# A minibinder against the acyl-CoA thioesterase YciA

The target is YciA from Paraburkholderia, an acyl-CoA thioesterase, and the sequence used may represent one domain of the protein. The site spans a helical face, the edge of the neighbouring sheet and nearby loops, and offers a mix of aromatic, aliphatic and charged side chains.

Target sequence: MPADTNPYGDIFGGWLVSQMDLAASAFASRHSGGRTVTAAIDAISFLRPVRVGDEVSVYASLLSVGRTSMSIAVEAWQRDRNSEDTQPVTKAKFTFVALDETGRPRPVQFQ

Starting binder, 65 residues: MDKRIIVVPVYFEEEGIKLRRLRDEDLELLAYFYDPDYGVYVVIFESDNPDPKKLNRILDEAIKQ

Predicted starting complex, target first:
């Protein structure tokens, strides 16, 4: 685990990306019929800073399904707890590869 | 295809969440866990129709109880 770095900088950025990967990998494994692995993270855009204490929600949804892979759009949004305003803070595209029990690529059995 | 996975880190005290209050007709709770390195609970839902205002209200109710 990353230890004790500044919460206004590197920890929070890396942590946010880890939440985005969690959302995308949950989508991929739940809807591809089994085990998956992150193969690529593309086009990551950090649109707004996020501070400690900001409320953030991460959304993962399907972009496309290939023979052994899935592309998943991931967006992180923040909101002010005292208003209904929400703003996008980070967007990315994650690519996952479906794996069989031996760790080799397998066809996606999309569900 | 409208399904989405939603991951929500939630900041609150070390006492547990009352997860019965996270129930909503449009949200399926998949998992939750505490991340001690960041001091948050991470809550994972699936939804066909995510509404950020509903999420905020549901989480606030769960935390305040």
């Amino acid at each position: 685990m990353p230890a004790d770095t500044n919460p206004y900088g590197d920890i929070f950025g890396g942590w946010l990306v880890s939440q985005m990967d969690l959302a995308a990998s949950a989508f991929a494994s739940r809807h591809s019929g089994g085990r998956t692995v992150t193969a690529a993270i593309d086009a990551i855009s950090f649109l707004r800073p996020v501070r400690v204490g900001d409320e953030v929600s991460v959304y993962a949804s399907l972009l496309s399904v290939g023979r052994t892979s899935m592309s998943i759009a991931v967006e992180a949004w923040q909101r002010d707890r005292n208003s209904e305003d929400t703003q996008p803070v980070t967007k990315a595209k994650f690519t996952f590869v479906a794996l069989d029990e031996t760790g080799r690529p397998r066809p996606v059995q999309f569900q | 295809m409208d399904k989405r996975i939603i991951v929500v880190p939630v900041y609150f005290e070390e006492e547990g969440i009352k997860l019965r209050r996270l129930r909503d007709e449009d949200l399926e709770l998949l998992a939750y866990f505490y991340d001690p390195d960041y001091g948050v609970y991470v809550v994972i839902f699936e939804s066909d129709n995510p509404d950020p205002k509903k999420l905020n209200r549901i989480l606030d109710e769960a935390i305040k109880q």

All structures and binding effects described here are model predictions and do not represent experimental findings. Each round makes replacements in the best design so far and is judged against it.

## The binder's first strand

In round 1, adding valine in place of Ile5 and isoleucine in place of Tyr11 should make binding much weaker. The variant has no reliable modelled placement. The binder's Ile5 rests against target Ala23, Ala26 and Phe27 while its backbone pairs with target Ala60, whereas Tyr11 only grazes the target. The shorter valine may underfill that hydrophobic patch, but the two effects cannot be separated.

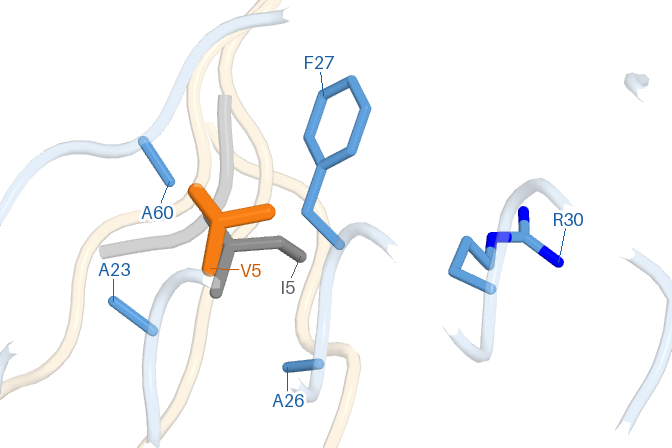
Valine in place of Ile5 near target Ala23, Ala26 and Phe27, with the old side chain gray, the new one orange and target residues blue. In every panel, a dashed line is a polar contact in that particular model; the text goes by what most predictions agree on, which may be fewer bonds.

In the round 2 variant, with methionine in place of Arg4, leucine in place of Ile5 and valine in place of Glu46, predicted binding is far weaker than in the starting design. Again the model cannot place the binder with confidence. Arg4 originally lies against target Ser61, and Glu46 forms a salt bridge with target Arg30 and a hydrogen bond with target His31. Valine can make neither bond, and leucine alters the shape at position 5, so several causes are plausible.

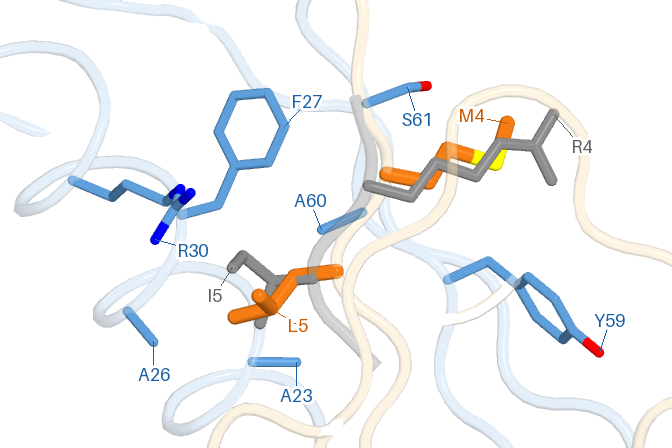
Leucine in place of Ile5 and methionine in place of Arg4, near target Phe27, Ala60 and Ser61.

## The binder's second helix and central sheet

In round 3, phenylalanine in place of Pro52, together with arginine in place of Lys64, seems to enhance predicted affinity greatly. The binder's proline only brushes target Tyr59, whereas phenylalanine settles against both Tyr59 and Trp77. Arg64 reaches target Arg81, despite their shared positive charge, where the lysine had no lasting contact. Elsewhere, binder Pro9 gains contact with target Gln19, and binder Asn56 loses a hydrogen bond to target Arg79. Aromatic packing is an attractive explanation, although neither replacement is tested alone. Both are carried forward.

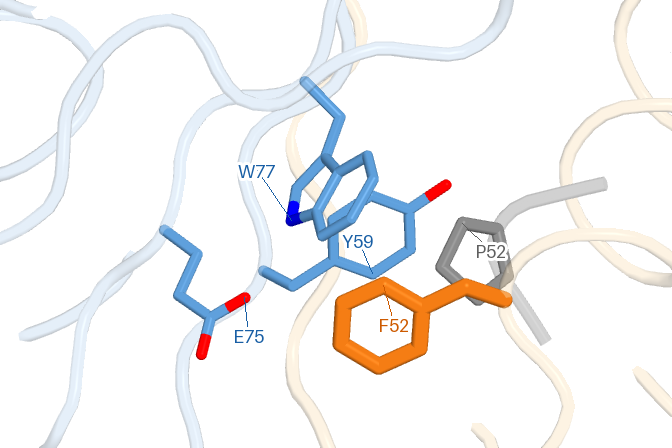
Phenylalanine in place of Pro52 near target Tyr59, Glu75 and Trp77, with the old binder laid onto the new pose.

For round 4, consider glutamine in place of Val40. Relative to the best design so far, the computed affinity is raised. Valine, on the binder's third strand, scarcely reaches target Trp15, while the longer glutamine hydrogen-bonds to both Trp15 and Gln19. Its amide presumably suits these polar groups well enough to offset a new approach between like charges, binder Glu15 and target Glu55. Gln40 is retained.

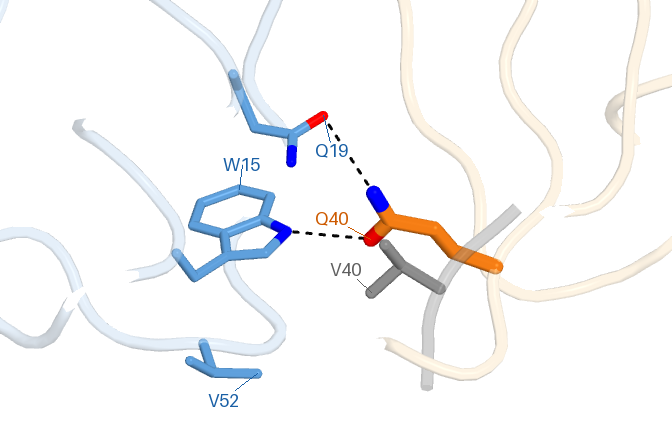
Glutamine in place of Val40, near target Trp15 and Gln19.

With methionine in place of Val7, tryptophan in place of Leu30 and isoleucine in place of Val42 applied in round 5, binding is predicted to be sharply reduced. No dependable complex emerges. In the binder, Val7 sits against target Leu22 and Ala23 and pairs its backbone with target Val58, Leu30 leans on target Arg30, and Val42 grazes target Leu22. Each replacement adds bulk, so crowding is possible, though no single one can be blamed.

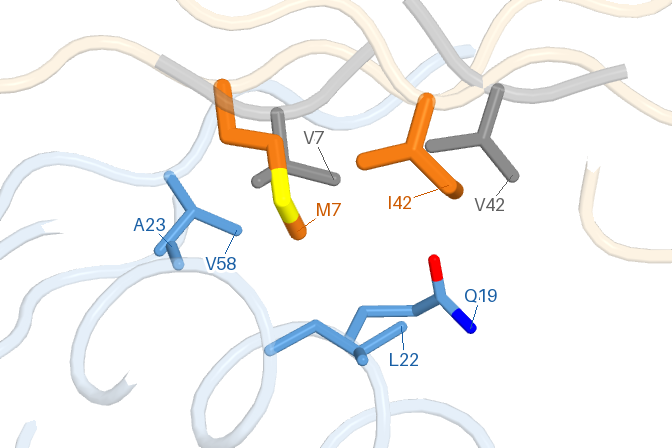
Methionine in place of Val7 and isoleucine in place of Val42, near target Leu22, Ala23 and Val58.

## Polar contacts around target Tyr59 and Arg30

In round 6, adding aspartate in place of Asn56 should make binding much weaker. In the best design so far, this residue of the binder's second helix hydrogen-bonds to target Tyr59 and the backbone of target Gln78, and lies against target Arg79. Aspartate keeps only a faint touch on target Arg79 and Thr86. The two side chains are similar in shape, but aspartate cannot normally donate a hydrogen bond, which suggests that the amide matters. The design keeps Asn56.

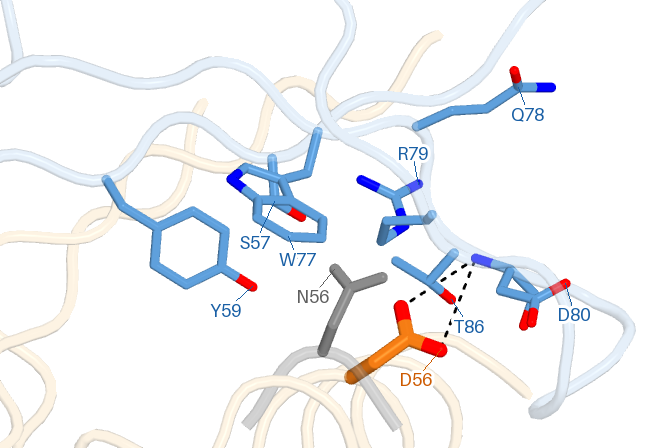
Aspartate in place of Asn56, near target Tyr59, Gln78, Arg79 and Thr86.

In the round 7 variant, with histidine in place of Glu46, the modelled association is far weaker than in the best design so far. Histidine still lies against target Arg30, but the salt bridge to it and the hydrogen bond to target His31 disappear. Binder Glu28 forms its own salt bridge with Arg30, apparently without making up the loss. A carboxylate on the third strand seems well placed to serve both target residues.

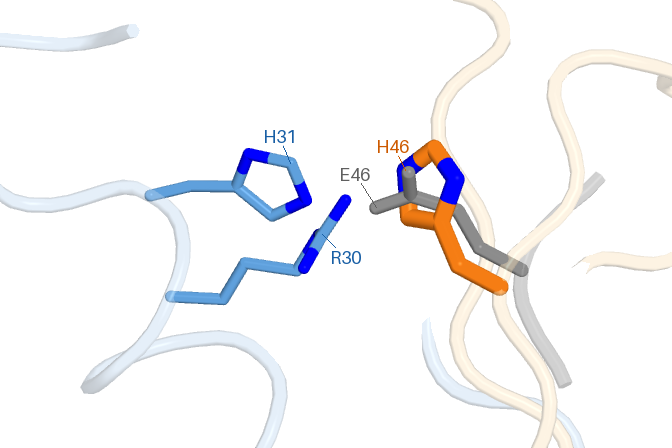
Histidine in place of Glu46, near target Arg30 and His31.

In round 8, valine in place of Ile6, combined with aspartate in place of Asn56, seems to diminish predicted affinity severely. Valine preserves the isoleucine's contact with target Tyr59. Aspartate rests on target Arg79 and Thr86 but again lacks the asparagine's hydrogen bonds. Because the aspartate alone produces a large predicted loss, this round says little about the valine.

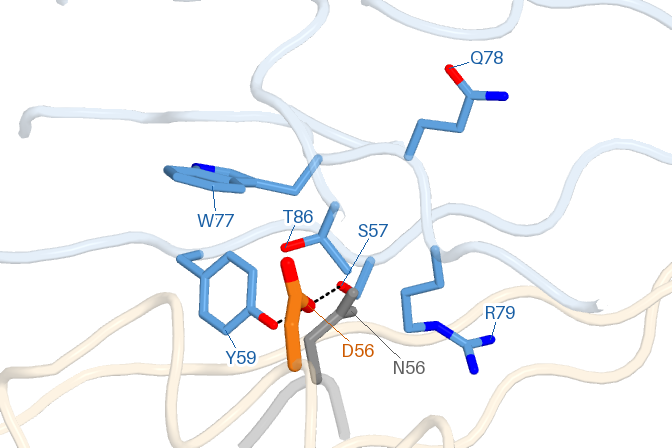
Aspartate in place of Asn56, with target Tyr59, Gln78, Arg79 and Thr86 drawn.

## The binder's N-terminal segment

For round 9, consider lysine in place of Arg4 and valine in place of Ile6. Relative to the best design so far, the computed affinity is greatly lowered. Lysine lies against target Ser61, which the arginine now only skims, and valine still meets target Tyr59. Other contacts shift in both directions: binder Lys3 leaves target His31, for example, and binder Phe52 exchanges target Glu75 for Thr86. These changes do not clearly explain so large a drop.

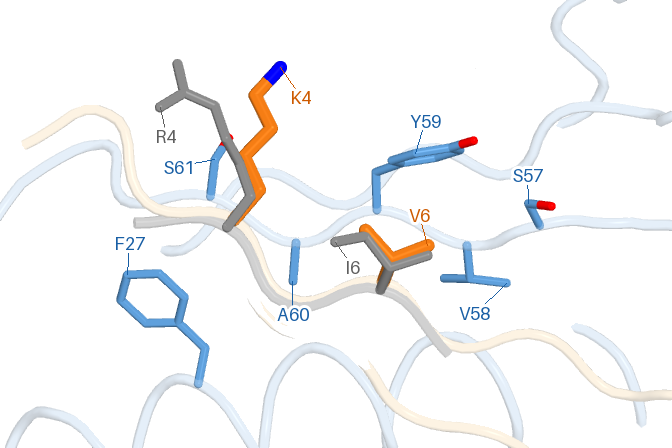
Valine in place of Ile6 and lysine in place of Arg4, near target Tyr59 and Ser61.

With glutamine in place of Ile6 applied in round 10, predicted binding is drastically reduced. The model finds no convincing arrangement of the two chains. The binder's isoleucine lies against the ring of target Tyr59, between the two binder residues that pair with the target's sheet. A flexible, polar glutamine probably covers that ring poorly and may support the strand less well.

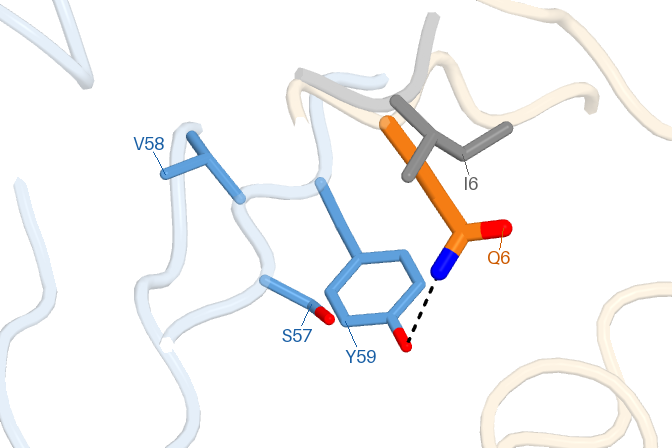
Glutamine in place of Ile6, near target Ser57, Val58 and Tyr59.

In round 11, adding glycine in place of Lys3 should make binding weaker. The lysine, in the loop before the binder's first strand, rests against target His31, whereas glycine makes only glancing contact with target Phe27 and His31. The lost side chain and a looser backbone could both contribute, even though binder Arg4 moves against target Ser61.

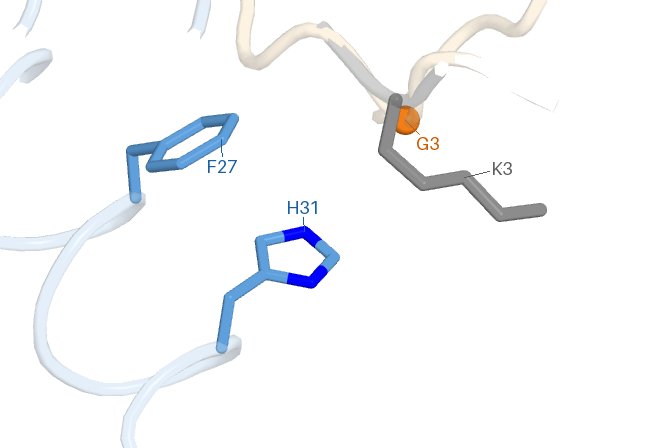
Glycine in place of Lys3, near target Phe27 and His31.

## The surface around target Ser57 and Arg79

In the round 12 variant, with glutamate in place of Ile17 and aspartate in place of Asn56, predicted binding is weaker than in the best design so far. Position 17, in the binder's first helix, has no persistent target contact with either side chain. Aspartate lies against target Arg79 and hydrogen-bonds to target Thr86, but the bonds to target Tyr59 and Gln78 are absent. The new bond may soften the loss, which is smaller than with aspartate alone.

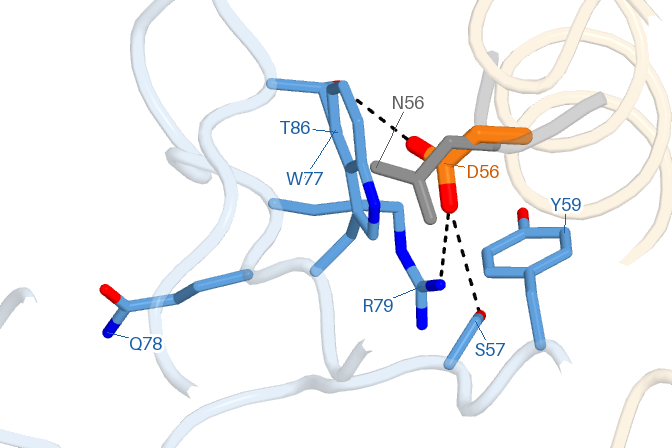
Aspartate in place of Asn56, shown with target Tyr59, Gln78, Arg79 and Thr86.

In round 13, alanine in place of Val8 seems to diminish computed affinity. The binder's valine lightly touches target Ser57 and Arg79, and alanine lightly touches target Val56 and Ser57, so the contacts explain little. Valine favors strand conformations more than alanine does and may help hold the binder's first strand in shape.

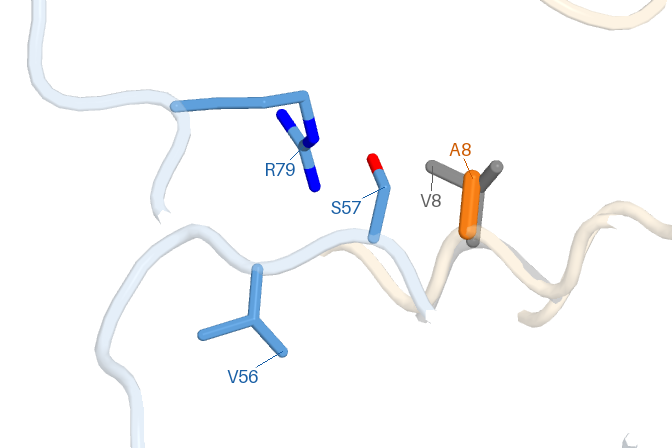
Alanine in place of Val8, near target Val56, Ser57 and Arg79.

For round 14, consider asparagine in place of Leu59. Relative to the best design so far, the predicted affinity is steeply lowered. The variant cannot be positioned reliably. Leucine, on the binder's second helix, makes only marginal contact with target Ser57, Tyr59 and Arg79. Its role may therefore be structural, since asparagine is poorer at both hydrophobic packing and helix formation.

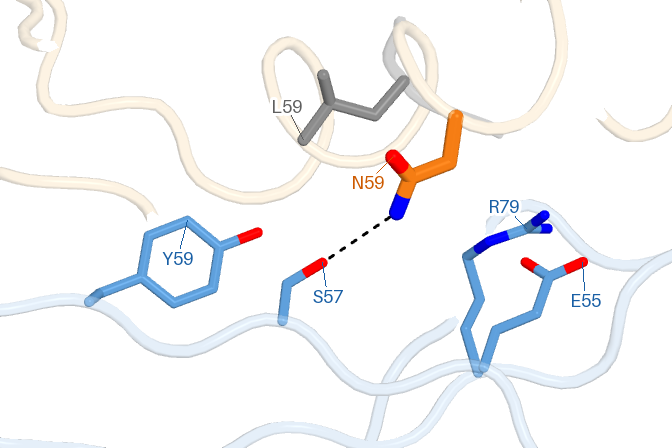
Asparagine in place of Leu59, near target Ser57, Tyr59 and Arg79.

With leucine in place of Asp26, glutamate in place of Lys53 and aspartate in place of Asn56 applied in round 15, modelled binding is greatly reduced. The binder's loop position 26 has no stable contact before or after, and Glu53 only grazes target Trp77, on which the lysine rested. Asp56 hydrogen-bonds to target Ser57 and Tyr59 and forms a salt bridge with target Arg79, yet the variant still fares poorly. As in every aspartate variant, the bond to the backbone of target Gln78 is missing, though the other replacements may share responsibility.

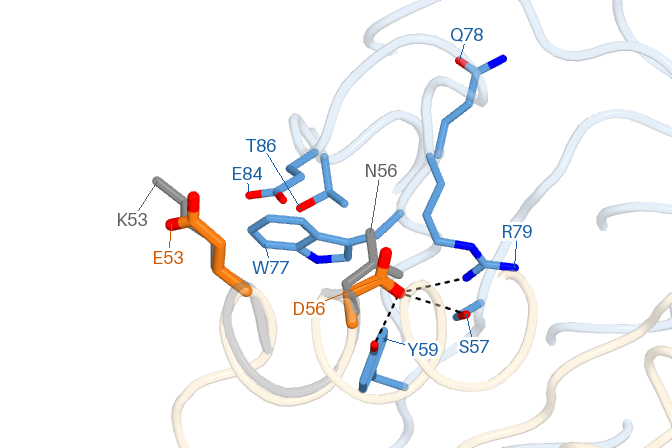
Aspartate in place of Asn56 and glutamate in place of Lys53, near target Tyr59, Trp77 and Arg79.

## The aromatic patches

In round 16, adding glutamine in place of Val8, tyrosine in place of Phe52 and tyrosine in place of Asn56 should make binding much weaker. Gln8 gains hydrogen bonds to target Ser57 and the backbone of target Val56. However, Tyr52 retains target Tyr59 while losing the phenylalanine's contacts with target Glu75 and Trp77. Tyr56 lies against target Ser57, Arg79 and Thr86 with none of the asparagine's hydrogen bonds. Their loss fits the earlier results at position 56, but is not isolated here.

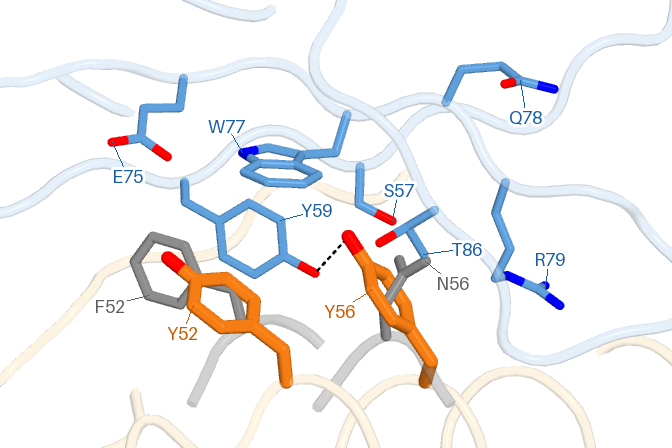
Tyrosine in place of both Asn56 and Phe52, near target Tyr59, Trp77 and Arg79.

In the round 17 variant, with glutamine in place of Glu28, tryptophan in place of Tyr38 and tyrosine in place of Phe52, predicted binding is stronger than in the best design so far. Gln28 gives up a faint contact with target Arg30. Trp38, in a binder loop, keeps the tyrosine's contact with target Trp15 and hydrogen bond to target Ser18, while its larger ring also covers Gly14 and Ser18. With Asn56 present, Tyr52 stays against target Tyr59, Glu75 and Trp77 and adds a hydrogen bond to target Ser61. Either aromatic replacement could contribute, and all three replacements are kept together.

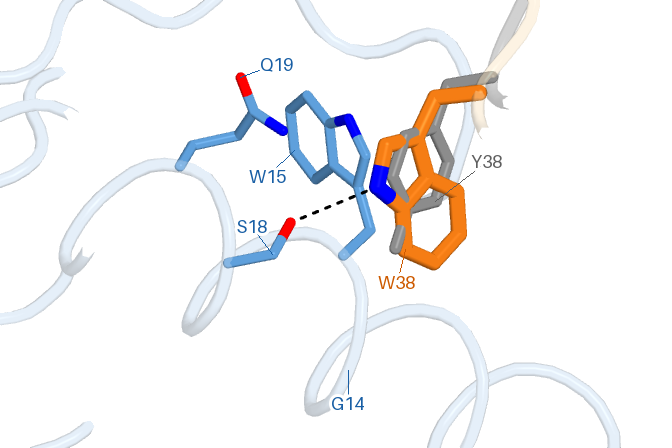
Tryptophan in place of Tyr38, near target Gly14, Trp15, Ser18 and Gln19.

## The interface as a whole

The round 17 variant is the best design overall. It differs from the start at Gln28, Trp38, Gln40, Tyr52 and Arg64, has a confidently modelled interface and is predicted to bind far more strongly.

Final binder: MDKRIIVVPVYFEEEGIKLRRLRDEDLQLLAYFYDPDWGQYVVIFESDNPDYKKLNRILDEAIRQ

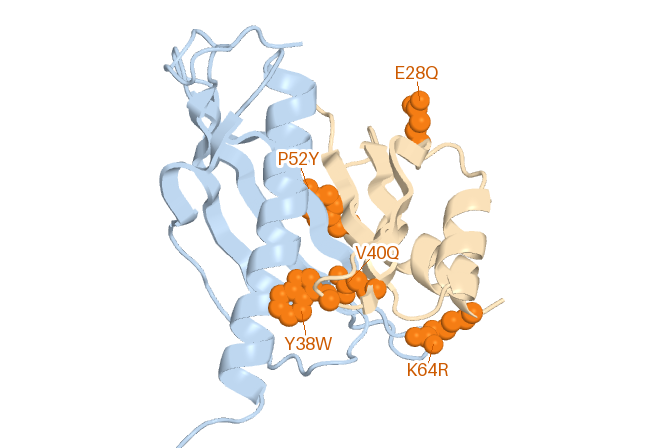
The whole final complex, with the target pale blue, the binder pale orange and side chains that differ from the start as orange spheres.

The predictions favor a binder strand that pairs with target Val58 and Ala60 and carries branched hydrophobic side chains. Ile5 and Val7 cover the target's helical face, and Ile6 meets target Tyr59. Around this strand, they favor an aromatic ring at binder position 52 against target Tyr59 and Trp77, and Gln40 bonded to target Trp15 and Gln19, with Trp38 nearby as part of a favorable combination. They also favor a neutral amide at position 56, reaching the backbone of target Gln78, and a carboxylate at position 46 for target Arg30 and His31.

The predictions argue against aspartate at binder position 56, even beside a target arginine, and against histidine at 46, glutamine at 6 or glycine at 3. Combinations that enlarge positions 7, 30 and 42 or reshape position 5 also fare poorly. Finally, they favor keeping the binder's Val8 and Leu59, whose light contact with the target understates their apparent importance.